# Substitutions in a minibinder against a GntR family regulator

The target is a GntR family transcriptional regulator from Bacillota, possibly a single domain of it. The site is mostly helical, with adjoining strands and loops, and mixes hydrophobic, polar and positively charged side chains.

Target sequence: MFFIDTLSEVPIYTQICNGIIKEIAEGNLKNGDELPSVRQLAKDFGINPMTVNKAYGILKSENIIEIDRRVGSIVYVRCTEKDIENIKENLQNLINEVKMRKLSKEFLIELIERSF

Starting 63-residue binder: PRISAREFHRQLLDYIREKKREDPNVKPEDGVDEWLTQNGYDYIDILEAGEGRDDFLDQYEEL

Folding the sequences together gives this model.
Amino acid sequence: MFFIDTLSEVPIYTQICNGIIKEIAEGNLKNGDELPSVRQLAKDFGINPMTVNKAYGILKSENIIEIDRRVGSIVYVRCTEKDIENIKENLQNLINEVKMRKLSKEFLIELIERSF
Amino acid sequence: PRISAREFHRQLLDYIREKKREDPNVKPEDGVDEWLTQNGYDYIDILEAGEGRDDFLDQYEEL
Repeated sequence: MFFIDTLSEVPIYTQICNGIIKEIAEGNLKNGDELPSVRQLAKDFGINPMTVNKAYGILKSENIIEIDRRVGSIVYVRCTEKDIENIKENLQNLINEVKMRKLSKEFLIELIERSF
Repeated sequence: PRISAREFHRQLLDYIREKKREDPNVKPEDGVDEWLTQNGYDYIDILEAGEGRDDFLDQYEEL
């Protein structure tokens, strides 16, 4: 389970999305795993169920989870051509920031190597 | 849901808007919970109703 910070400027639904994505990226959640229900997660965090619902809706639209009426919300990560284009765009934005701040390509490569 | 996704979103929004007209201090989230309960739905039904979901969220956020 990940934590949320209700005092952060980052919207709570974004924190939920990022937390679930991180758990999947780290191998703590995998395809076929159930997420907590919207009600249960909202109860656990002490937040509005519609905030959790918004986060789960985004994860569904981004091809990260699916909804199964019998089981609930299930991790089911897919990678479409659109998802790859989004990764490329995000990478370009990161590269632009690195260049703007006068940081080297070598700096970025080192960060990437340490992160995988 | 047992109705179309578009009809589901419309009925839910209409209900919340009516509750807010009756009492402008009502929290939209309470209206959602009330409508789901009264109609035998749950939050998973909102997630499952994919058609029109972005429009629903946009309108809900303005409440």

All structures here are predicted, and every binding outcome is computed from them rather than measured. Each variant is made from, and compared with, the best design so far, called the working design.

## 1. Binder positions 32 and 56

The variant p.Val32Ser + p.Phe56Leu is a poorer predicted binder. The original residues, in helices 2 and 4, both pack against target Met50. Smaller side chains may cover this hydrophobic residue less well, but the variant cannot be placed reliably on the target.

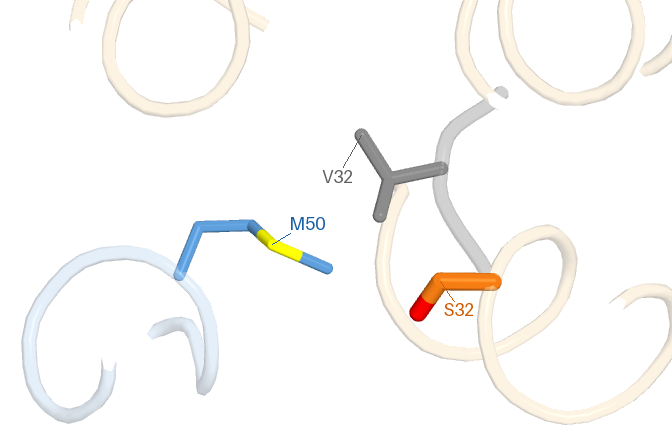
Binder p.Val32Ser near target Met50, with the old side chain gray, the new one orange and target residues blue. Here and below, any dashes link polar atoms that lie close in one sampled model; the text counts only contacts that most of the models share.

## 2. Binder position 43

In helix 3, p.Tyr43Leu is predicted to weaken binding greatly. Tyr43 lies against target Val38, Arg39, Pro49 and Met50 and makes a backbone hydrogen bond to target Asn53. Leucine yields no dependable complex, plausibly because it cannot replace the broad ring.

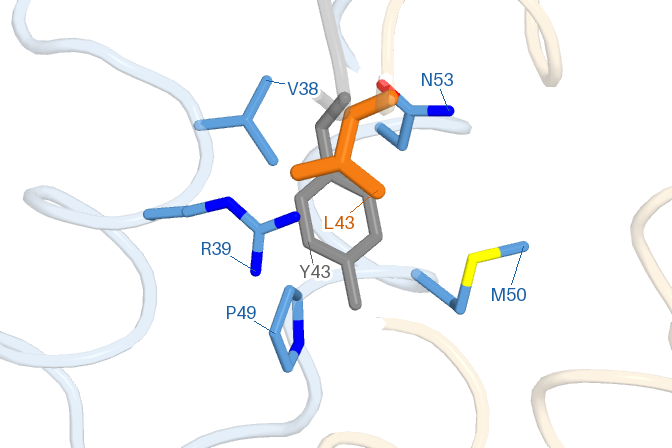
Binder p.Tyr43Leu with target Val38, Arg39, Pro49, Met50 and Asn53.

## 3. Binder positions 44 and 57

Together, p.Ile44Glu + p.Leu57Arg give a much better predicted binder, which becomes the working design. In helix 3, Ile44 touches target Ile67 and Gly72, whereas Glu44 rests on target Val38 and hydrogen-bonds to its backbone. In helix 4, Leu57 has no steady contact, and Arg57 grazes target Lys54, Gly57 and Ile58.

Binder Asp45 loses its salt bridge to target Arg69, while binder Arg53 no longer sits near the like charge of target Lys60. The new hydrogen bond may help, but neither substitution is isolated.

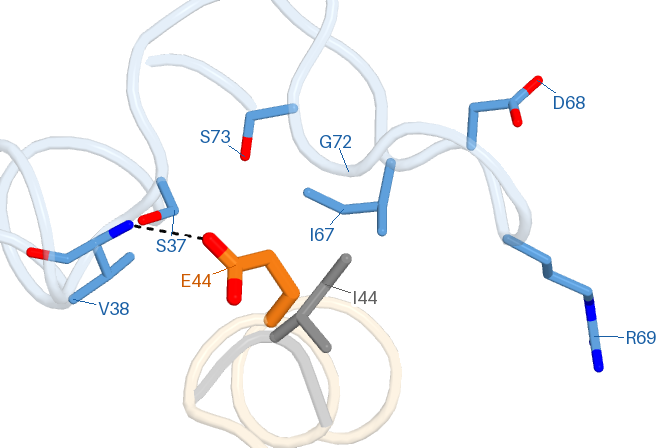
Binder p.Ile44Glu with target Ser37, Val38, Ile67 and Gly72.

## 4. Binder positions 29 and 42

Predicted binding is far weaker with p.Glu29Met + p.Asp42Glu. Glu29, in helix 2, touches target Asn48, and the loop residue Asp42 forms a salt bridge with target Arg39. Lost polarity at one position or added length at the other could be responsible, but the variant's placement is too uncertain to tell.

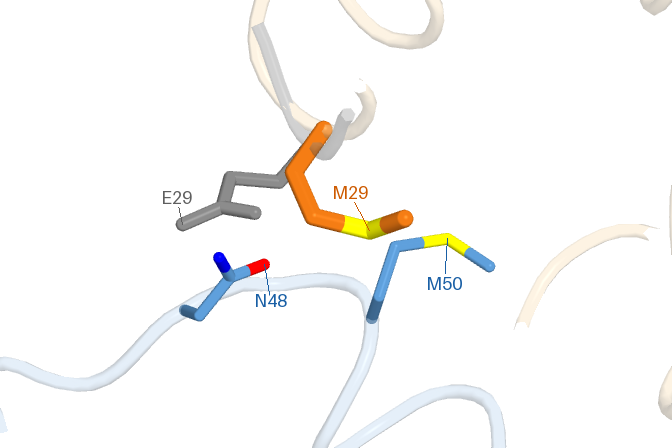
Binder p.Glu29Met near target Asn48 and Met50.

## 5. Binder positions 48 and 53

The pair p.Glu48Asp + p.Arg53Tyr is predicted to strengthen binding and is carried forward. In helix 3, the shorter Asp48 keeps the salt bridge to target Arg69 and adds contact with target Ile67. In helix 4, Tyr53 replaces an unengaged arginine, hydrogen-bonding to target Asn53 and lying against target Gly57, whose lack of a side chain may leave room for a ring. Binder Ile46 and Phe56 also gain packing on target Met50. Either substitution could account for the improvement.

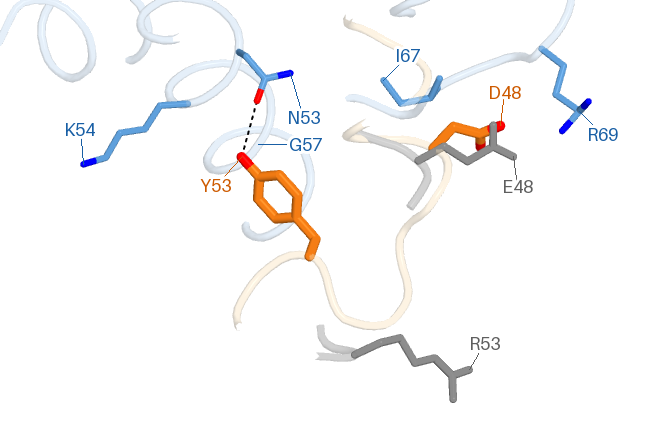
Binder p.Glu48Asp + p.Arg53Tyr with target Asn53, Gly57, Ile67 and Arg69.

## 6. Binder positions 42 and 56

With p.Asp42Ser + p.Phe56Met, the design is a much poorer predicted binder. Neutral Ser42 gives up the salt bridge to target Arg39, and flexible Met56 loses the ring's contact with target Met50. A new hydrogen bond from binder Thr37 to target Arg39 apparently does not compensate.

Three other contacts also disappear: binder Tyr43 to target Asn53, binder Ile46 to target Met50, and binder Tyr53 to target Gly57.

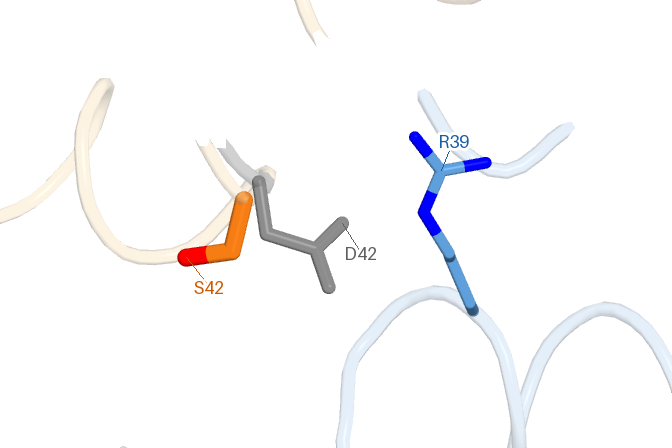
Binder p.Asp42Ser near target Arg39.

## 7. Binder positions 2 and 60

The combination p.Arg2Lys + p.Tyr60Arg is predicted to weaken binding sharply. Lys2, in a loop, avoids the original arginine's proximity to positively charged target Arg69. In helix 4, Arg60 loses the tyrosine's packing on target Met50, a surface probably better suited to a ring than a charge. The same three contacts vanish as in variant 6, and the two substitutions' effects cannot be separated.

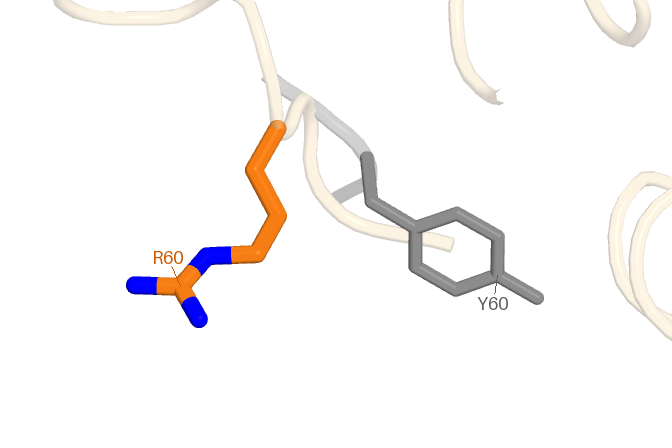
Binder p.Tyr60Arg, with the old binder overlaid on the new pose and no target residue close enough to draw.

## 8. Binder position 29

Alone, p.Glu29His makes a far poorer predicted binder. Histidine retains contact with target Asn48 and even adds a hydrogen bond to it, so the local contacts do not explain the result. The three contacts lost in variant 6 are again absent, suggesting that the ring shifts the binder.

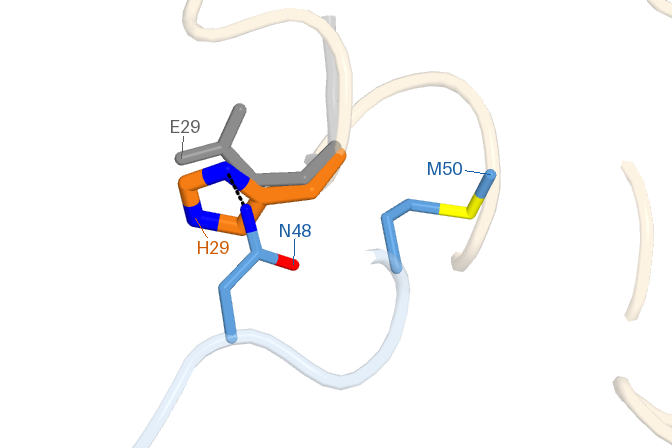
Binder p.Glu29His near target Asn48 and Met50.

## 9. Binder position 44

Predicted binding weakens greatly with p.Glu44Tyr. Glutamate touches target Ser37 and Val38 and hydrogen-bonds to the latter's backbone. Tyrosine contacts target Val38, Ile67 and Gly72 but lacks that bond. Binder Leu47 and Asp48 lose target Ile67, and binder Tyr43 loses its bond to target Asn53. The ring seems to trade a polar anchor for packing that displaces its neighbours.

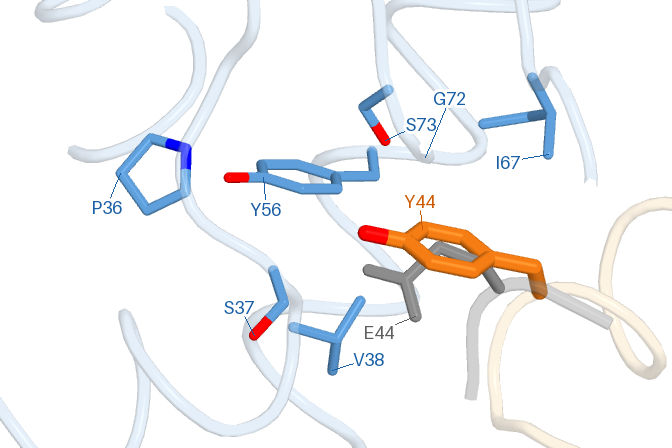
Binder p.Glu44Tyr with target Ser37, Val38, Ile67 and Gly72.

## 10. Binder positions 2 and 47

The variant p.Arg2Lys + p.Leu47Tyr is a poorer predicted binder. Lys2 again makes no steady contact. In helix 3, Leu47 fits against target Asn53, Tyr56 and Ile67. Tyrosine keeps the last two, reaches target Gly57 and Lys60, and hydrogen-bonds to target Ser73. However, binder Arg57 loses the hydrogen bond it makes to target Asn53 in the working design, so the extra bulk may disturb nearby interactions.

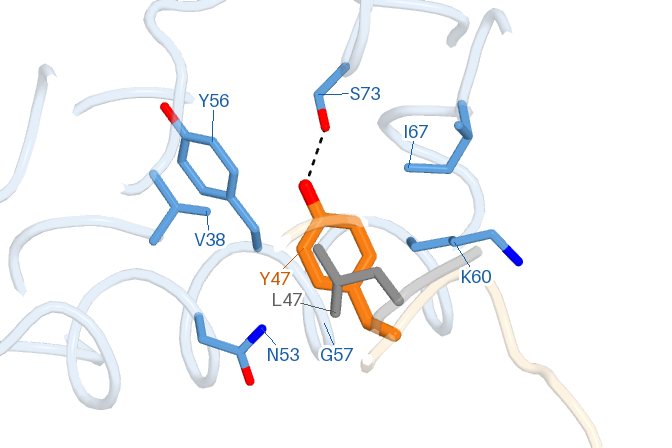
Binder p.Leu47Tyr with target Asn53, Tyr56, Gly57, Lys60, Ile67 and Ser73.

## 11. Binder position 29

The substitution p.Glu29Ser leaves predicted binding essentially unchanged and is not adopted. Serine exchanges glutamate's packing on target Asn48 for a hydrogen bond. Negative charge therefore seems dispensable here, and the contrast with histidine suggests that shape matters more.

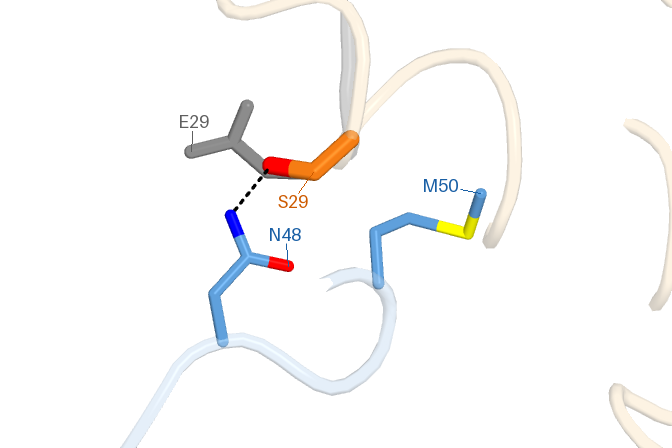
Binder p.Glu29Ser near target Asn48 and Met50.

## 12. Binder positions 53 and 57

In helix 4, p.Tyr53Glu + p.Arg57Gln is predicted to weaken binding substantially. Both original residues hydrogen-bond to target Asn53, with the tyrosine also touching target Gly57 and the arginine target Lys54. Neither replacement engages steadily, perhaps for lack of reach. Binder Ile46 and Phe56 also lose target Met50.

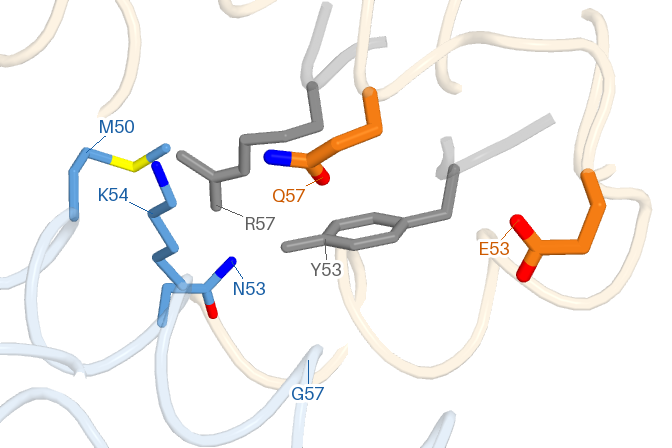
Binder p.Tyr53Glu + p.Arg57Gln with target Met50, Asn53, Lys54 and Gly57.

## 13. Binder positions 2 and 44

A much poorer predicted binder results from p.Arg2Ile + p.Glu44Thr. Ile2 removes the like charge near target Arg69 but makes no steady contact. Thr44 only brushes target Ile67, Gly72 and Ser73, and is probably too short to reach the target Val38 backbone. Binder Glu29 and Thr37 gain contacts, but the three lost in variant 6 disappear again.

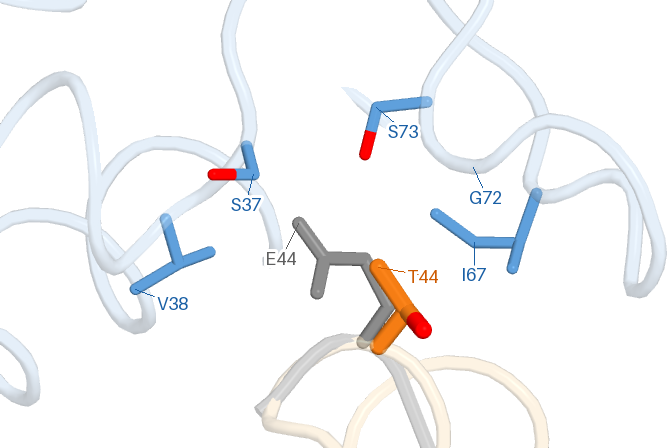
Binder p.Glu44Thr with target Val38, Ile67, Gly72 and Ser73.

## 14. Binder positions 43 and 44

The adjacent substitutions p.Tyr43Ile + p.Glu44Ser are predicted to weaken binding severely. They remove both the ring spanning target Val38, Arg39, Pro49 and Met50 and the carboxylate that reaches the target backbone. Either loss could matter, and no trustworthy complex emerges.

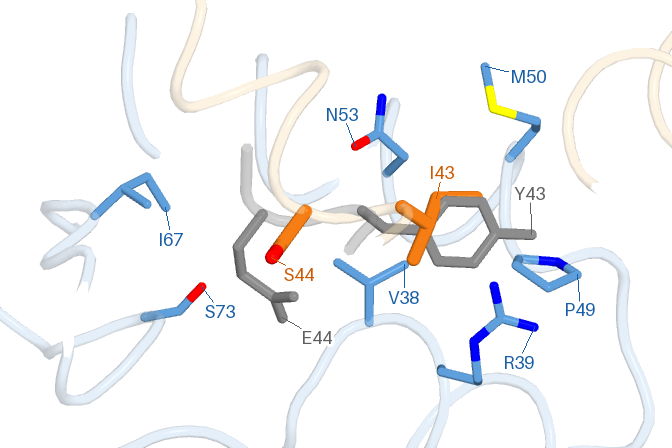
Binder p.Tyr43Ile + p.Glu44Ser with target Val38, Arg39, Pro49 and Met50.

## 15. Binder positions 44 and 57

The variant p.Glu44Asp + p.Arg57Tyr is a far poorer predicted binder. Tyr57 preserves arginine's hydrogen bond to target Asn53 and packs against target Met50, Asn53 and Lys54. Asp44 keeps the charge but, one carbon shorter, merely grazes target Val38 and loses the backbone bond. Binder Asp48 also loses target Ile67. This suggests that length matters at position 44, although the tyrosine may contribute.

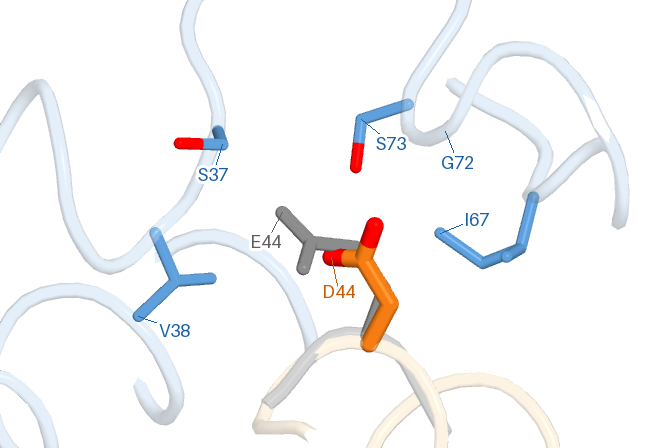
Binder p.Glu44Asp with target Ser37, Val38, Ile67 and Gly72.

## 16. Binder position 43

Predicted binding is much weaker with p.Tyr43Phe, which removes only a hydroxyl. The ring touches the same four target residues, but the backbone hydrogen bond to target Asn53 disappears. Binder Tyr53, Phe56 and Arg57 each lose a contact, while binder Glu29 and Thr37 gain some. The hydroxyl may help set the binder's position, though the contacts do not show how.

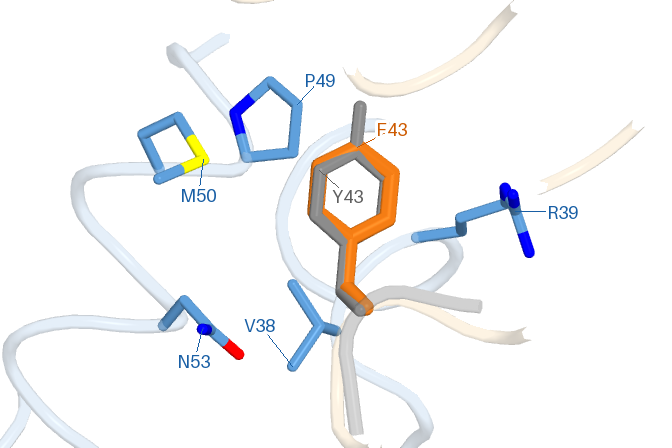
Binder p.Tyr43Phe with target Val38, Arg39, Pro49, Met50 and Asn53.

## 17. Binder position 50

The loop substitution p.Gly50Asp is predicted to strengthen binding and joins the working design. Glycine has no steady contact, whereas aspartate forms a salt bridge with target Lys60. Binder Arg57 also gains a hydrogen bond to the backbone of target Met50. Pairing a previously unused target charge is a likely reason for the gain.

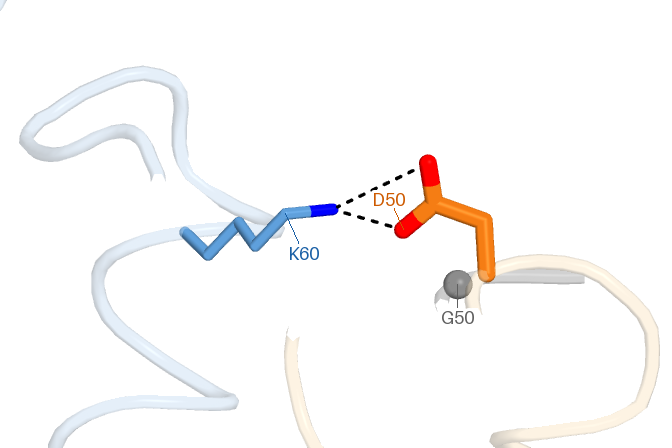
Binder p.Gly50Asp near target Lys60.

## 18. Binder positions 44 and 50

Combining p.Glu44Phe + p.Asp50Ala gives a much poorer predicted binder. Phe44 leaves target Ser37 and Val38 for target Ile67, Arg69 and Gly72, and Ala50 cannot pair with target Lys60. Binder Asp45 regains its salt bridge to target Arg69, but binder Arg57 loses both hydrogen bonds. Hydrophobic packing apparently does not replace these polar contacts.

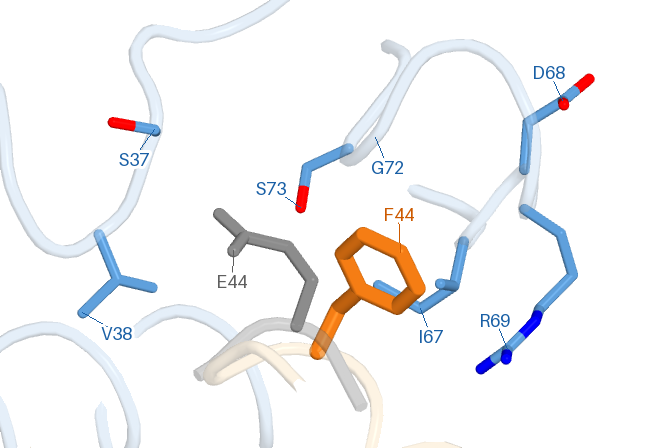
Binder p.Glu44Phe with target Val38, Ile67, Arg69 and Gly72.

## The final design and what the target favors

Variant 17 is the best overall and a far better predicted binder than the start, with a confidently modelled interface. It carries p.Ile44Glu + p.Glu48Asp + p.Gly50Asp + p.Arg53Tyr + p.Leu57Arg.

Final sequence: PRISAREFHRQLLDYIREKKREDPNVKPEDGVDEWLTQNGYDYEDILDADEGYDDFRDQYEEL

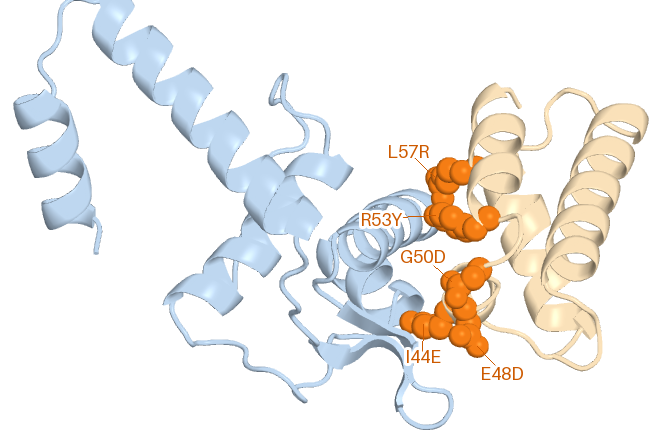
The final complex, with the target pale blue, the binder pale orange and side chains that differ from the start as orange spheres.

The predictions favor a core in binder helix 3: tyrosine at 43, glutamate at 44 reaching the target Val38 backbone, and leucine at 47. They also favor hydrophobic cover for target Met50, supplied by binder Val32, Ile46, Phe56 and Tyr60, and a long hydrogen-bond donor such as arginine at binder position 57.

Acidic residues suit the surrounding positive charges: binder Asp33 and Asp42 pair with target Arg39, binder Asp50 with target Lys60, and binder Glu61 with target Lys54. Binder Asp48 and Tyr53 help only as a tested pair, and in the final model the former just touches target Ile67 while the latter has no steady contact.

The predictions argue against leucine or phenylalanine at binder position 43, histidine at 29, where serine is tolerated, and tyrosine at 44. Combined substitutions also caution against shortening residue 44, enlarging residue 47, or removing the rings that cover target Met50.